# Fitting a nanobody to a helical surface of an HxlR-type protein

How does a binder cover aromatic rings while also satisfying the charged groups beside them? This site on an HTH hxlR-type domain-containing protein from Bacilli mixes tyrosines, phenylalanines and histidines with acidic side chains. Burying a ring is generally favorable, but taking water away from a carboxylate costs energy unless a new partner replaces it.

Every structure here is predicted, and every change in binding is a model's assessment of those structures, not a measurement.

Target sequence: MTRKIYNCENGCAVESTLQIISGRWKSVILYHLMFDGELRYNELQKFIPGITRRMVSLQLKDLETDGLIYRKVVQEKPLQVVYGMTNYGNSLKNIIELLYHWGEDFNHKNAGKLEEESLTGY

Starting nanobody: EVQLVESGGGLVQPGGSLTLSCAASGSTSRPDRMAWYRQAPGKKRELVAGISIFGYTRYMDSVKGRFTISRDNAKNSVYLQMNSLRAEDTAVYYCAARAFLGGEYAYWGQGTLVTVSS

Modelled complex:
Amino acid sequence: MTRKIYNCENGCAVESTLQIISGRWKSVILYHLMFDGELRYNELQKFIPGITRRMVSLQLKDLETDGLIYRKVVQEKPLQVVYGMTNYGNSLKNIIELLYHWGEDFNHKNAGKLEEESLTGY
Amino acid sequence: EVQLVESGGGLVQPGGSLTLSCAASGSTSRPDRMAWYRQAPGKKRELVAGISIFGYTRYMDSVKGRFTISRDNAKNSVYLQMNSLRAEDTAVYYCAARAFLGGEYAYWGQGTLVTVSS
């Protein structure tokens, strides 16, 4: 099944960006590849608690299809594969940063309702 | 597992300065947020300062203008520059790290003592 990316006739550029990076775990995968470099499948699964094998595979396939990450075979026997950011994928770093900052500010405002839990990250 | 090791604590006079350091070891992933907490005897542990992987900082009100948190991504380290120290800053200072977005601080150091007295 192919993913739809809207053009200007049927959607706006903001919607296109959201469809490319949306998904429960896509931003977290991009974060790790941006900051931790090339990673194997099992390393990504380990770094993202709660992500299932199926979810990692589905998200990586979408990101690769959209040209944001690459898949590279580094050894054939036994098969060893790494994932990394393409140059095009790295252009999203500023967008991820802005989303991160907005979300942190939002979470901080809501943490005022939970001030008795001062050991959280907010 | 990630191990956090603090250093730089000690005895200093009021108005003095200290730099606390915290290095992460055993980590294969860079924490998305690191922080300094402190706990004085008989008091609750409180957030002093935090810094994100993108450099966004947050400070408790009583230390704003006096303390500066900074981060060295290459060394996976966080620092707290403490200036104009006061007696009420006396506490055990703990380094903390958050390993994934939106999670709790899962990793904590053993602490380094800062004593501000004449």

Residues are numbered sequentially along each chain, not by an antibody scheme. Each variant is built on and compared with the baseline, the best design so far.

## Thr28→Tyr

Q: The binder's Thr28, in CDR1, rests against target Phe47. What does a tyrosine do here?

A: Predicted affinity is essentially unchanged, and the starting design remains the baseline. Tyr28 touches Phe47 and also reaches target Lys46, but the extra contact appears to be worth little.

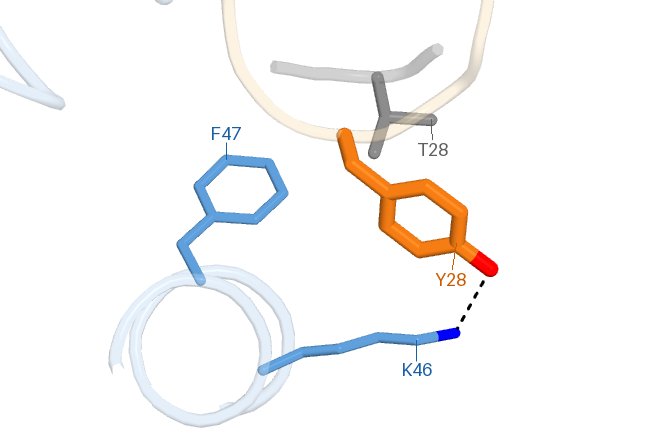
Thr28→Tyr beside target Lys46 and Phe47, with the old side chain gray, the new one orange and target residues blue. In every panel, a dashed line is a polar contact in that particular model; the text counts only contacts that most of the models share.

## Tyr56→Arg + Ala99→Leu

Q: In CDR2, Tyr56 lies against target His101, while Ala99 in CDR3 has no stable target contact. What follows from arginine and leucine?

A: Predicted affinity is higher, and both mutations enter the baseline. Arg56 keeps the His101 contact and adds a salt bridge to target Asp105. Elsewhere, binder Phe54 gains target Lys93, while binder Tyr37 and Arg58 lose their packing against target Leu119 and His108, respectively. The new charge pair is the likeliest reason for the gain, though Leu99, still without a stable contact, could act indirectly.

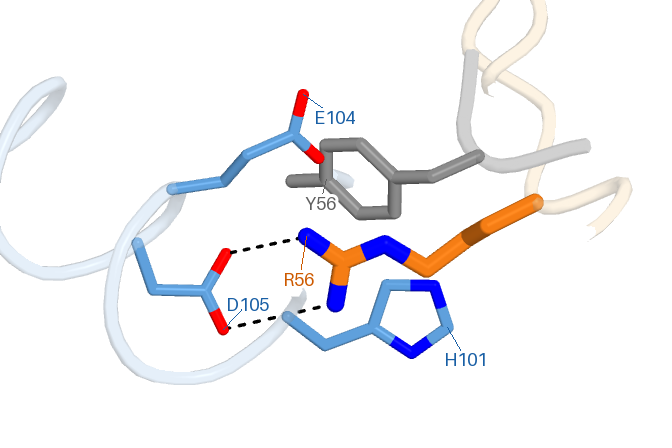
Tyr56→Arg with target His101, Glu104 and Asp105.

## Thr28→His + Ser29→His + Arg30→Lys

Q: Binder Thr28 and Ser29 touch target Phe47, and Ser29 hydrogen-bonds to target Asp36. Binder Arg30 leans on target Phe35, bonds to its backbone, and uses its own backbone to bond to Asp36. How do two histidines and a lysine compare?

A: They give lower predicted affinity, so the baseline stands. His29 preserves the serine's contacts, but His28 leaves Phe47, and Lys30 keeps only the backbone bond to Asp36. Those losses may contribute, as may the added bulk at position 29.

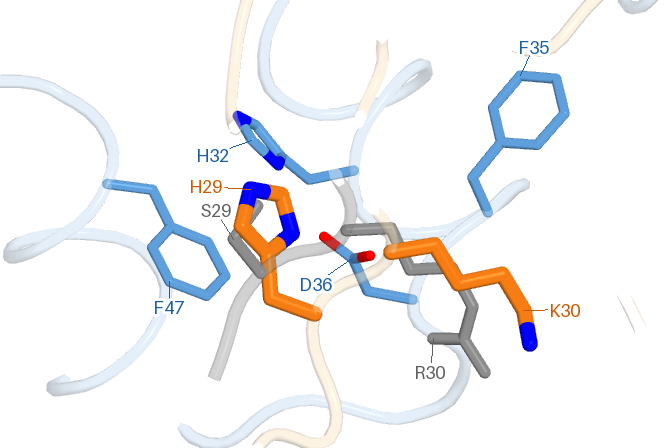
Ser29→His + Arg30→Lys with target His32, Phe35, Asp36 and Phe47.

## Arg30→Asp + Asp32→His + Arg33→Tyr

Q: Binder Arg30 contacts target Phe35 and Asp36, binder Asp32 packs and hydrogen-bonds with target Tyr100, and binder Arg33 forms a salt bridge with target Glu104. What if all three charges change?

A: Predicted affinity is far lower, and the model cannot place the variant reliably, so no new contacts can be read. Plausibly, Asp30 repels Asp36 while the other mutations disturb the links to Tyr100 and Glu104.

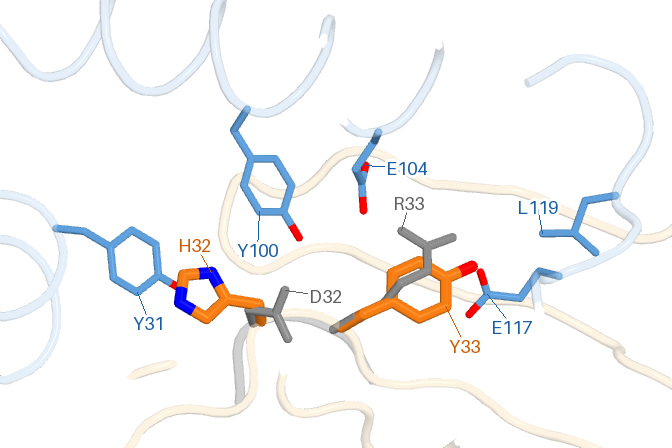
Asp32→His + Arg33→Tyr laid onto the baseline pose, near target Tyr31, Tyr100 and Glu104.

## Ile53→Phe + Arg56→Tyr + Leu101→Phe

Q: Binder Ile53 sits against target Tyr31 and Phe35, Arg56 engages target His101 and Asp105, and binder Leu101 touches target Tyr31 and Tyr100. How does this surface take three more aromatic rings?

A: The result is much lower predicted affinity, with no dependable binding geometry. Tyr56 gives up the salt bridge, but the starting design accommodates that residue, so suspicion falls on crowding by one or both phenylalanines.

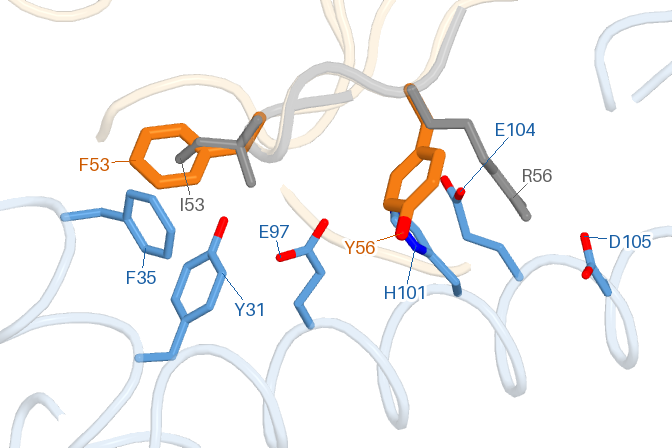
Ile53→Phe + Arg56→Tyr overlaid on the baseline pose, with target Tyr31, Phe35, His101 and Asp105.

## Arg30→Ile + Arg58→Tyr + Leu101→Gly

Q: On the binder, Arg30 meets target Phe35 and Asp36, Arg58 now meets target Tyr122, and Leu101 meets target Tyr31 and Tyr100. What comes of isoleucine, tyrosine and glycine in their places?

A: Predicted affinity comes out higher, making this variant the baseline. Ile30 retains the backbone bond to Asp36, Tyr58 lies against Tyr122, and Gly101 makes no lasting contact. With no new partner gained, the contacts do not explain the improvement. A better ring-to-ring fit or a less strained CDR3 is possible.

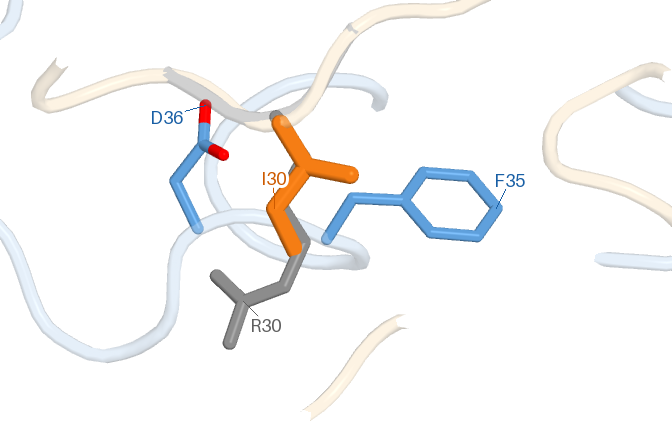
Arg30→Ile beside target Phe35 and Asp36.

## Thr28→Val + Ser29→Arg + Arg56→Ser

Q: Binder Thr28 now only grazes target Asp36 and Phe47, while Ser29 bonds to the first and touches the second. Binder Arg56 rests on target His101 and pairs with target Glu104 and Asp105. What happens when serine and arginine trade places and position 28 becomes valine?

A: This variant has lower predicted affinity and is dropped. Val28 and Arg29 both touch Phe47, but Arg29 meets Asp36 without a hydrogen bond. Ser56 bonds to His101 and pairs with neither acid. The lost polar links probably outweigh new packing by binder Phe54 on target Tyr31 and binder Phe100 on target Tyr100.

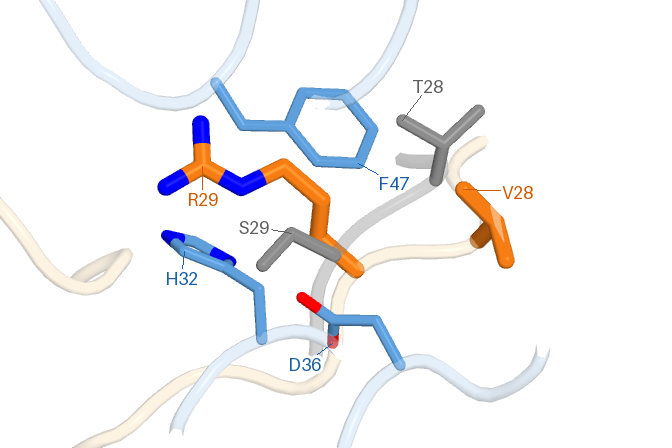
Thr28→Val + Ser29→Arg with target His32, Asp36 and Phe47.

## Thr28→Ile + Ile30→Thr + Tyr58→Arg

Q: Binder Thr28 skims the target, Ile30 bonds through its backbone to target Asp36, and Tyr58 touches target Tyr122. Where do isoleucine, threonine and a restored arginine lead?

A: To lower predicted affinity, leaving the baseline as it is. Ile28 has no consistent contact, Thr30 adds hydrogen bonds to Asp36 and the backbone of target Phe35, and Arg58 still touches Tyr122. The contacts offer no clear cause, although the result fits a preference for tyrosine at 58. Extra hydrogen bonds need not help, since they replace bonds to water.

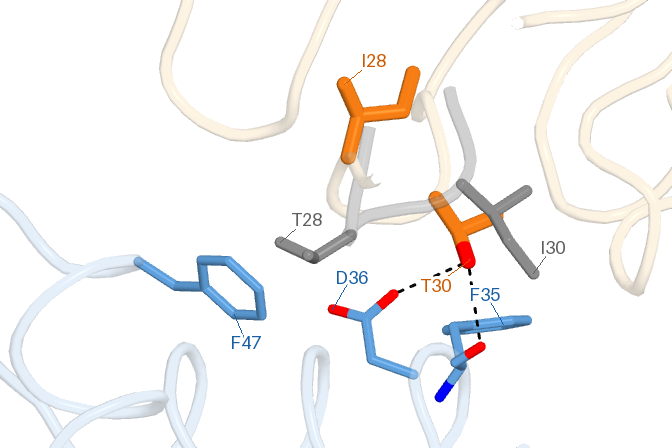
Thr28→Ile + Ile30→Thr with target Phe35, Asp36 and Phe47.

## Ser29→Asp + Arg33→Thr

Q: Binder Ser29 bonds to target Asp36 and touches Phe47, while binder Arg33 pairs with target Glu104 and touches Tyr122. What is the effect of aspartate and threonine?

A: Predicted affinity is sharply lower, and no convincing complex emerges. Both mutations make the binder more negative opposite acidic residues, so electrostatics is a reasonable suspect.

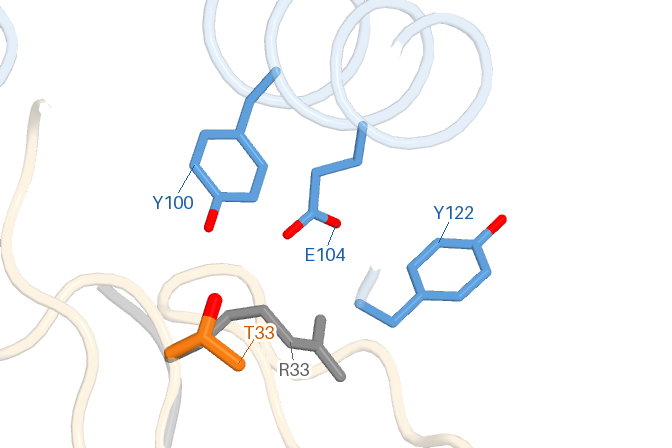
Arg33→Thr laid onto the baseline pose, with target Tyr100, Glu104 and Tyr122.

## Asp32→Phe + Arg56→Ile + Glu104→His

Q: Binder Asp32 bonds to target Tyr100 but sits near the like charge of target Glu104. Binder Arg56 engages target His101, Glu104 and Asp105, and the binder's own Glu104 has no regular partner. What do phenylalanine, isoleucine and histidine bring?

A: Far lower predicted affinity, with the binder's placement uncertain. Any relief from repulsion seems too small to pay for removing the aspartate's hydrogen-bonding group and the arginine's charge.

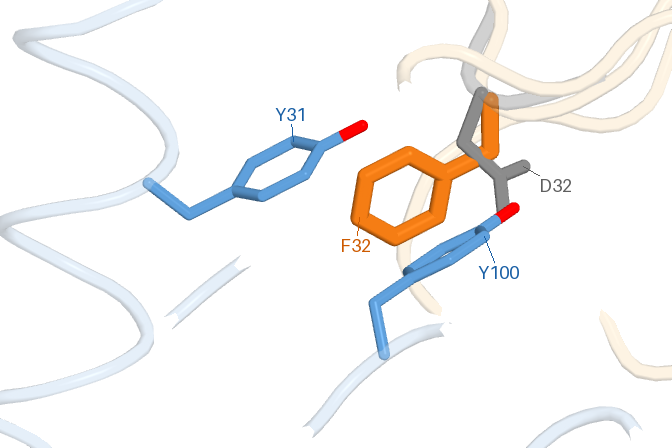
Asp32→Phe overlaid on the baseline pose, beside target Tyr31 and Tyr100.

## Thr28→Phe + Ile53→Phe

Q: Binder Thr28 brushes target Asp36 and Phe47, and binder Ile53 fits against target Tyr31 and Phe35. What if both become phenylalanine?

A: Predicted affinity is much lower, and the model settles on no trustworthy arrangement. Position 28 has already tolerated a ring, whereas Ile53→Phe now appears in two large losses. That suggests the space at 53 is too tight for phenylalanine, though the mutation is not tested alone.

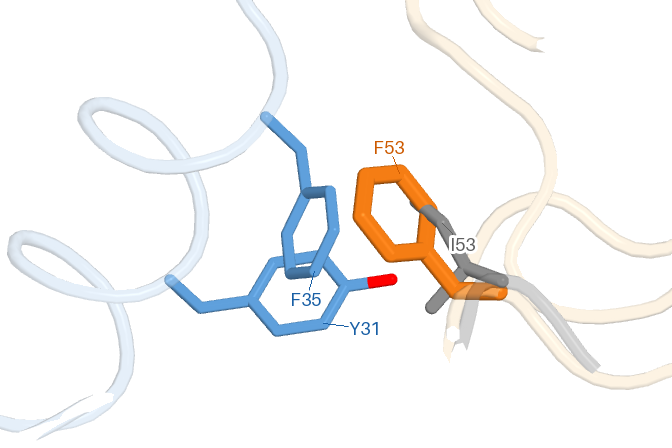
Ile53→Phe laid onto the baseline pose, with target Tyr31 and Phe35.

## Asp32→Asn + Ser52→Arg + Phe100→Pro

Q: Binder Asp32 and Ser52 both contact target Tyr100, while the binder's Phe100 covers target Val28, Tyr31 and His32. How do asparagine, arginine and proline fare?

A: The variant is far lower in predicted affinity, and its modelled contacts are too uncertain to interpret. Arginine may overfill the serine's space, proline removes a ring and constrains CDR3, and even asparagine changes the hydrogen-bonding pattern. Their effects cannot be separated.

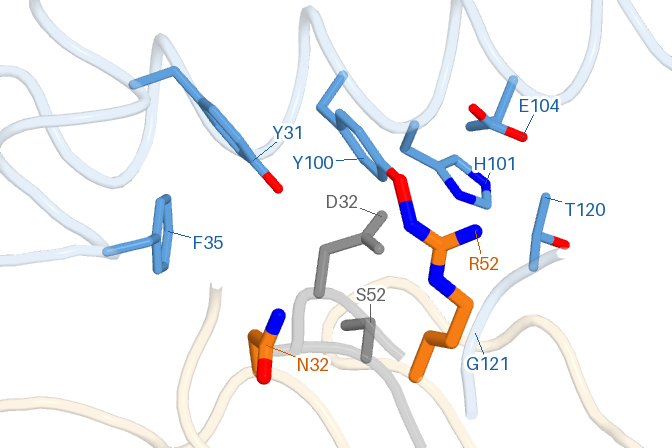
Asp32→Asn + Ser52→Arg with target Tyr31, Tyr100, His101 and Glu104.

## Asp32→Pro + Phe54→Leu

Q: Binder Asp32 bonds to target Tyr100 through both backbone and side chain. Binder Phe54 nestles among target Phe35, Lys93, Ile96, Glu97 and Tyr100. What happens with proline and leucine?

A: Predicted affinity ends up much lower, without a credible docked structure. Proline has neither a backbone NH nor a carboxylate, and leucine lacks the broad face of a ring, so either could undo the fit around Tyr100.

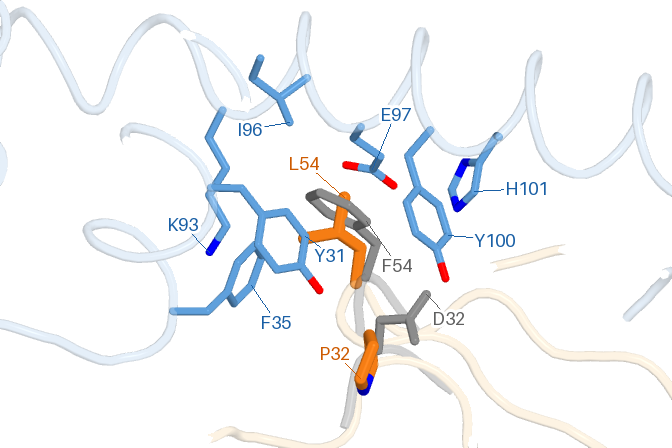
Asp32→Pro + Phe54→Leu overlaid on the baseline pose, among target Tyr31, Phe35, Ile96 and Tyr100.

## Phe54→Gly + Gly103→Val

Q: Binder Phe54 lies between target Phe35 and the helix bearing Tyr100, while binder Gly103 has no persistent contact. What if the first loses its side chain and the second gains one?

A: The model gives far lower predicted affinity and cannot position the binder with confidence. Loss of the ring's packing is the simplest reading, although valine might also distort CDR3.

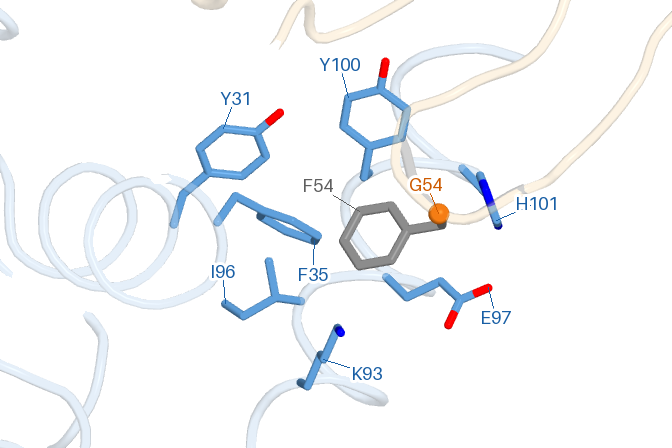
Phe54→Gly laid onto the baseline pose, with target Phe35, Lys93, Ile96, Glu97 and Tyr100.

## Ser52→Asp

Q: Binder Ser52 touches target Tyr100, on a helix that also carries acidic residues. What does a carboxylate do here?

A: Predicted affinity is higher, and Asp52 joins the baseline. It keeps the Tyr100 contact and adds a hydrogen bond to target His101, probably because its short side chain puts an acceptor within reach of the imidazole. The gain comes even though binder Arg33 loses its salt bridge to target Glu104.

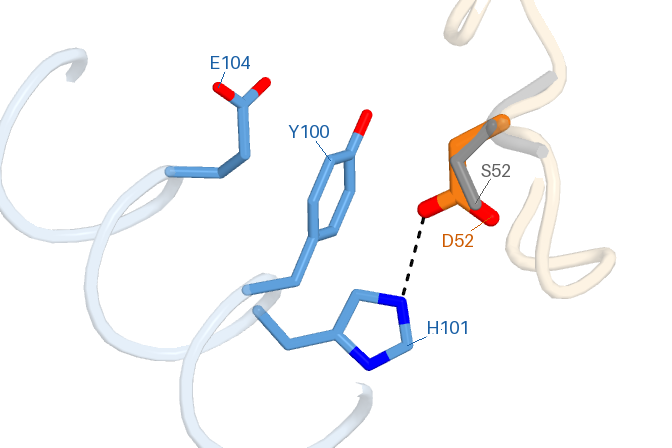
Ser52→Asp with target Tyr100, His101 and Glu104.

## Arg56→Pro

Q: Binder Arg56 lies along target His101 and pairs with target Asp105. How does proline compare?

A: This single mutation leaves predicted affinity far lower and the complex poorly defined. Designs with tyrosine or serine here lack the salt bridge yet still dock, so proline probably also disturbs the CDR2 backbone.

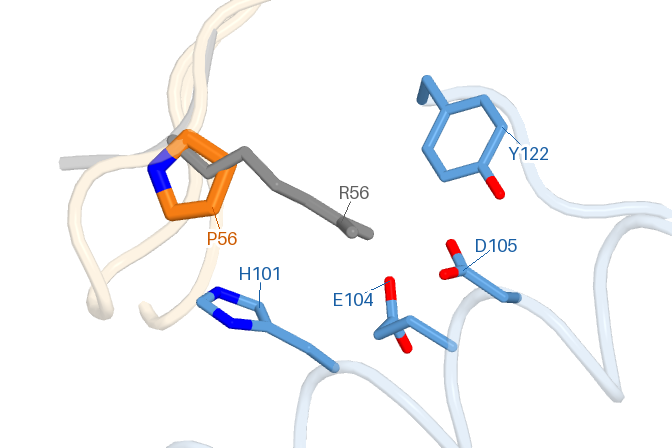
Arg56→Pro overlaid on the baseline pose, with target His101, Glu104, Asp105 and Tyr122.

## Ser29→Lys + Phe54→Lys + Glu104→Gln

Q: Binder Ser29 contacts target Asp36 and Phe47, and binder Phe54 has target Glu97 among its neighbors, along with Phe35, Ile96 and Tyr100. The binder's Glu104 just reaches target Ser118 to Thr120. What does a shift toward positive charge do?

A: Predicted affinity is much lower, and no reliable binding mode is found. Lysine at 54 likely pays heavily to sit among nonpolar groups, even with Glu97 nearby, though the other mutations may contribute.

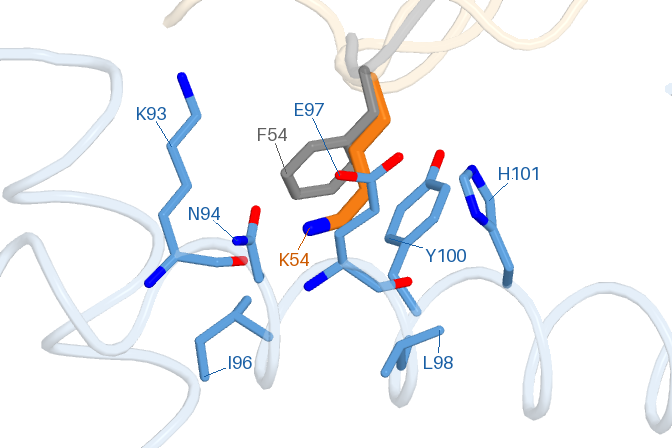
Phe54→Lys laid onto the baseline pose, among target Lys93, Ile96, Glu97 and Tyr100.

## The resulting design

The best design overall carries Arg30→Ile + Ser52→Asp + Tyr56→Arg + Arg58→Tyr + Ala99→Leu + Leu101→Gly. Its predicted affinity is far higher than that of the starting nanobody, and its interface is modelled with moderate confidence.

Final sequence: EVQLVESGGGLVQPGGSLTLSCAASGSTSIPDRMAWYRQAPGKKRELVAGIDIFGRTYYMDSVKGRFTISRDNAKNSVYLQMNSLRAEDTAVYYCAARLFGGGEYAYWGQGTLVTVSS

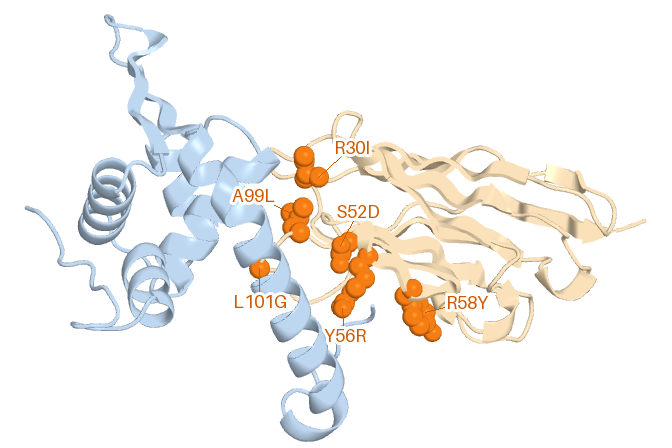
The whole final complex, with the target pale blue, the binder pale orange and side chains that differ from the start as orange spheres.

## What this target wants from a binder

The predictions favor close packing around target Tyr31, Phe35 and Tyr100, supplied by isoleucine at binder position 53 and phenylalanines at 54 and 100. Binder Asp32 and Arg98 hydrogen-bond to Tyr100. Every variant that replaces Asp32, Ile53 or Phe54 has far lower predicted affinity, although each also carries other mutations.

Around that core, they favor polar groups with specific partners. The clearest case is aspartate at 52 for target His101, followed by arginine at 56 for target Asp105 and serine at 29 for target Asp36. Binder Arg98, never varied, pairs with target Glu104, while binder Arg33, Leu47, Tyr58 and Tyr105 gather around target Tyr122. Position 28 gains nothing evident from added bulk, and position 30 can hold its backbone bond with several different side chains.

The predictions argue against proline at 56 and, less directly, against a ring at 53, a smaller or charged residue at 54, and an acid facing target Asp36. Net charge is a poor guide here, since the favored design gains both an arginine and an aspartate, each beside a target residue that complements it.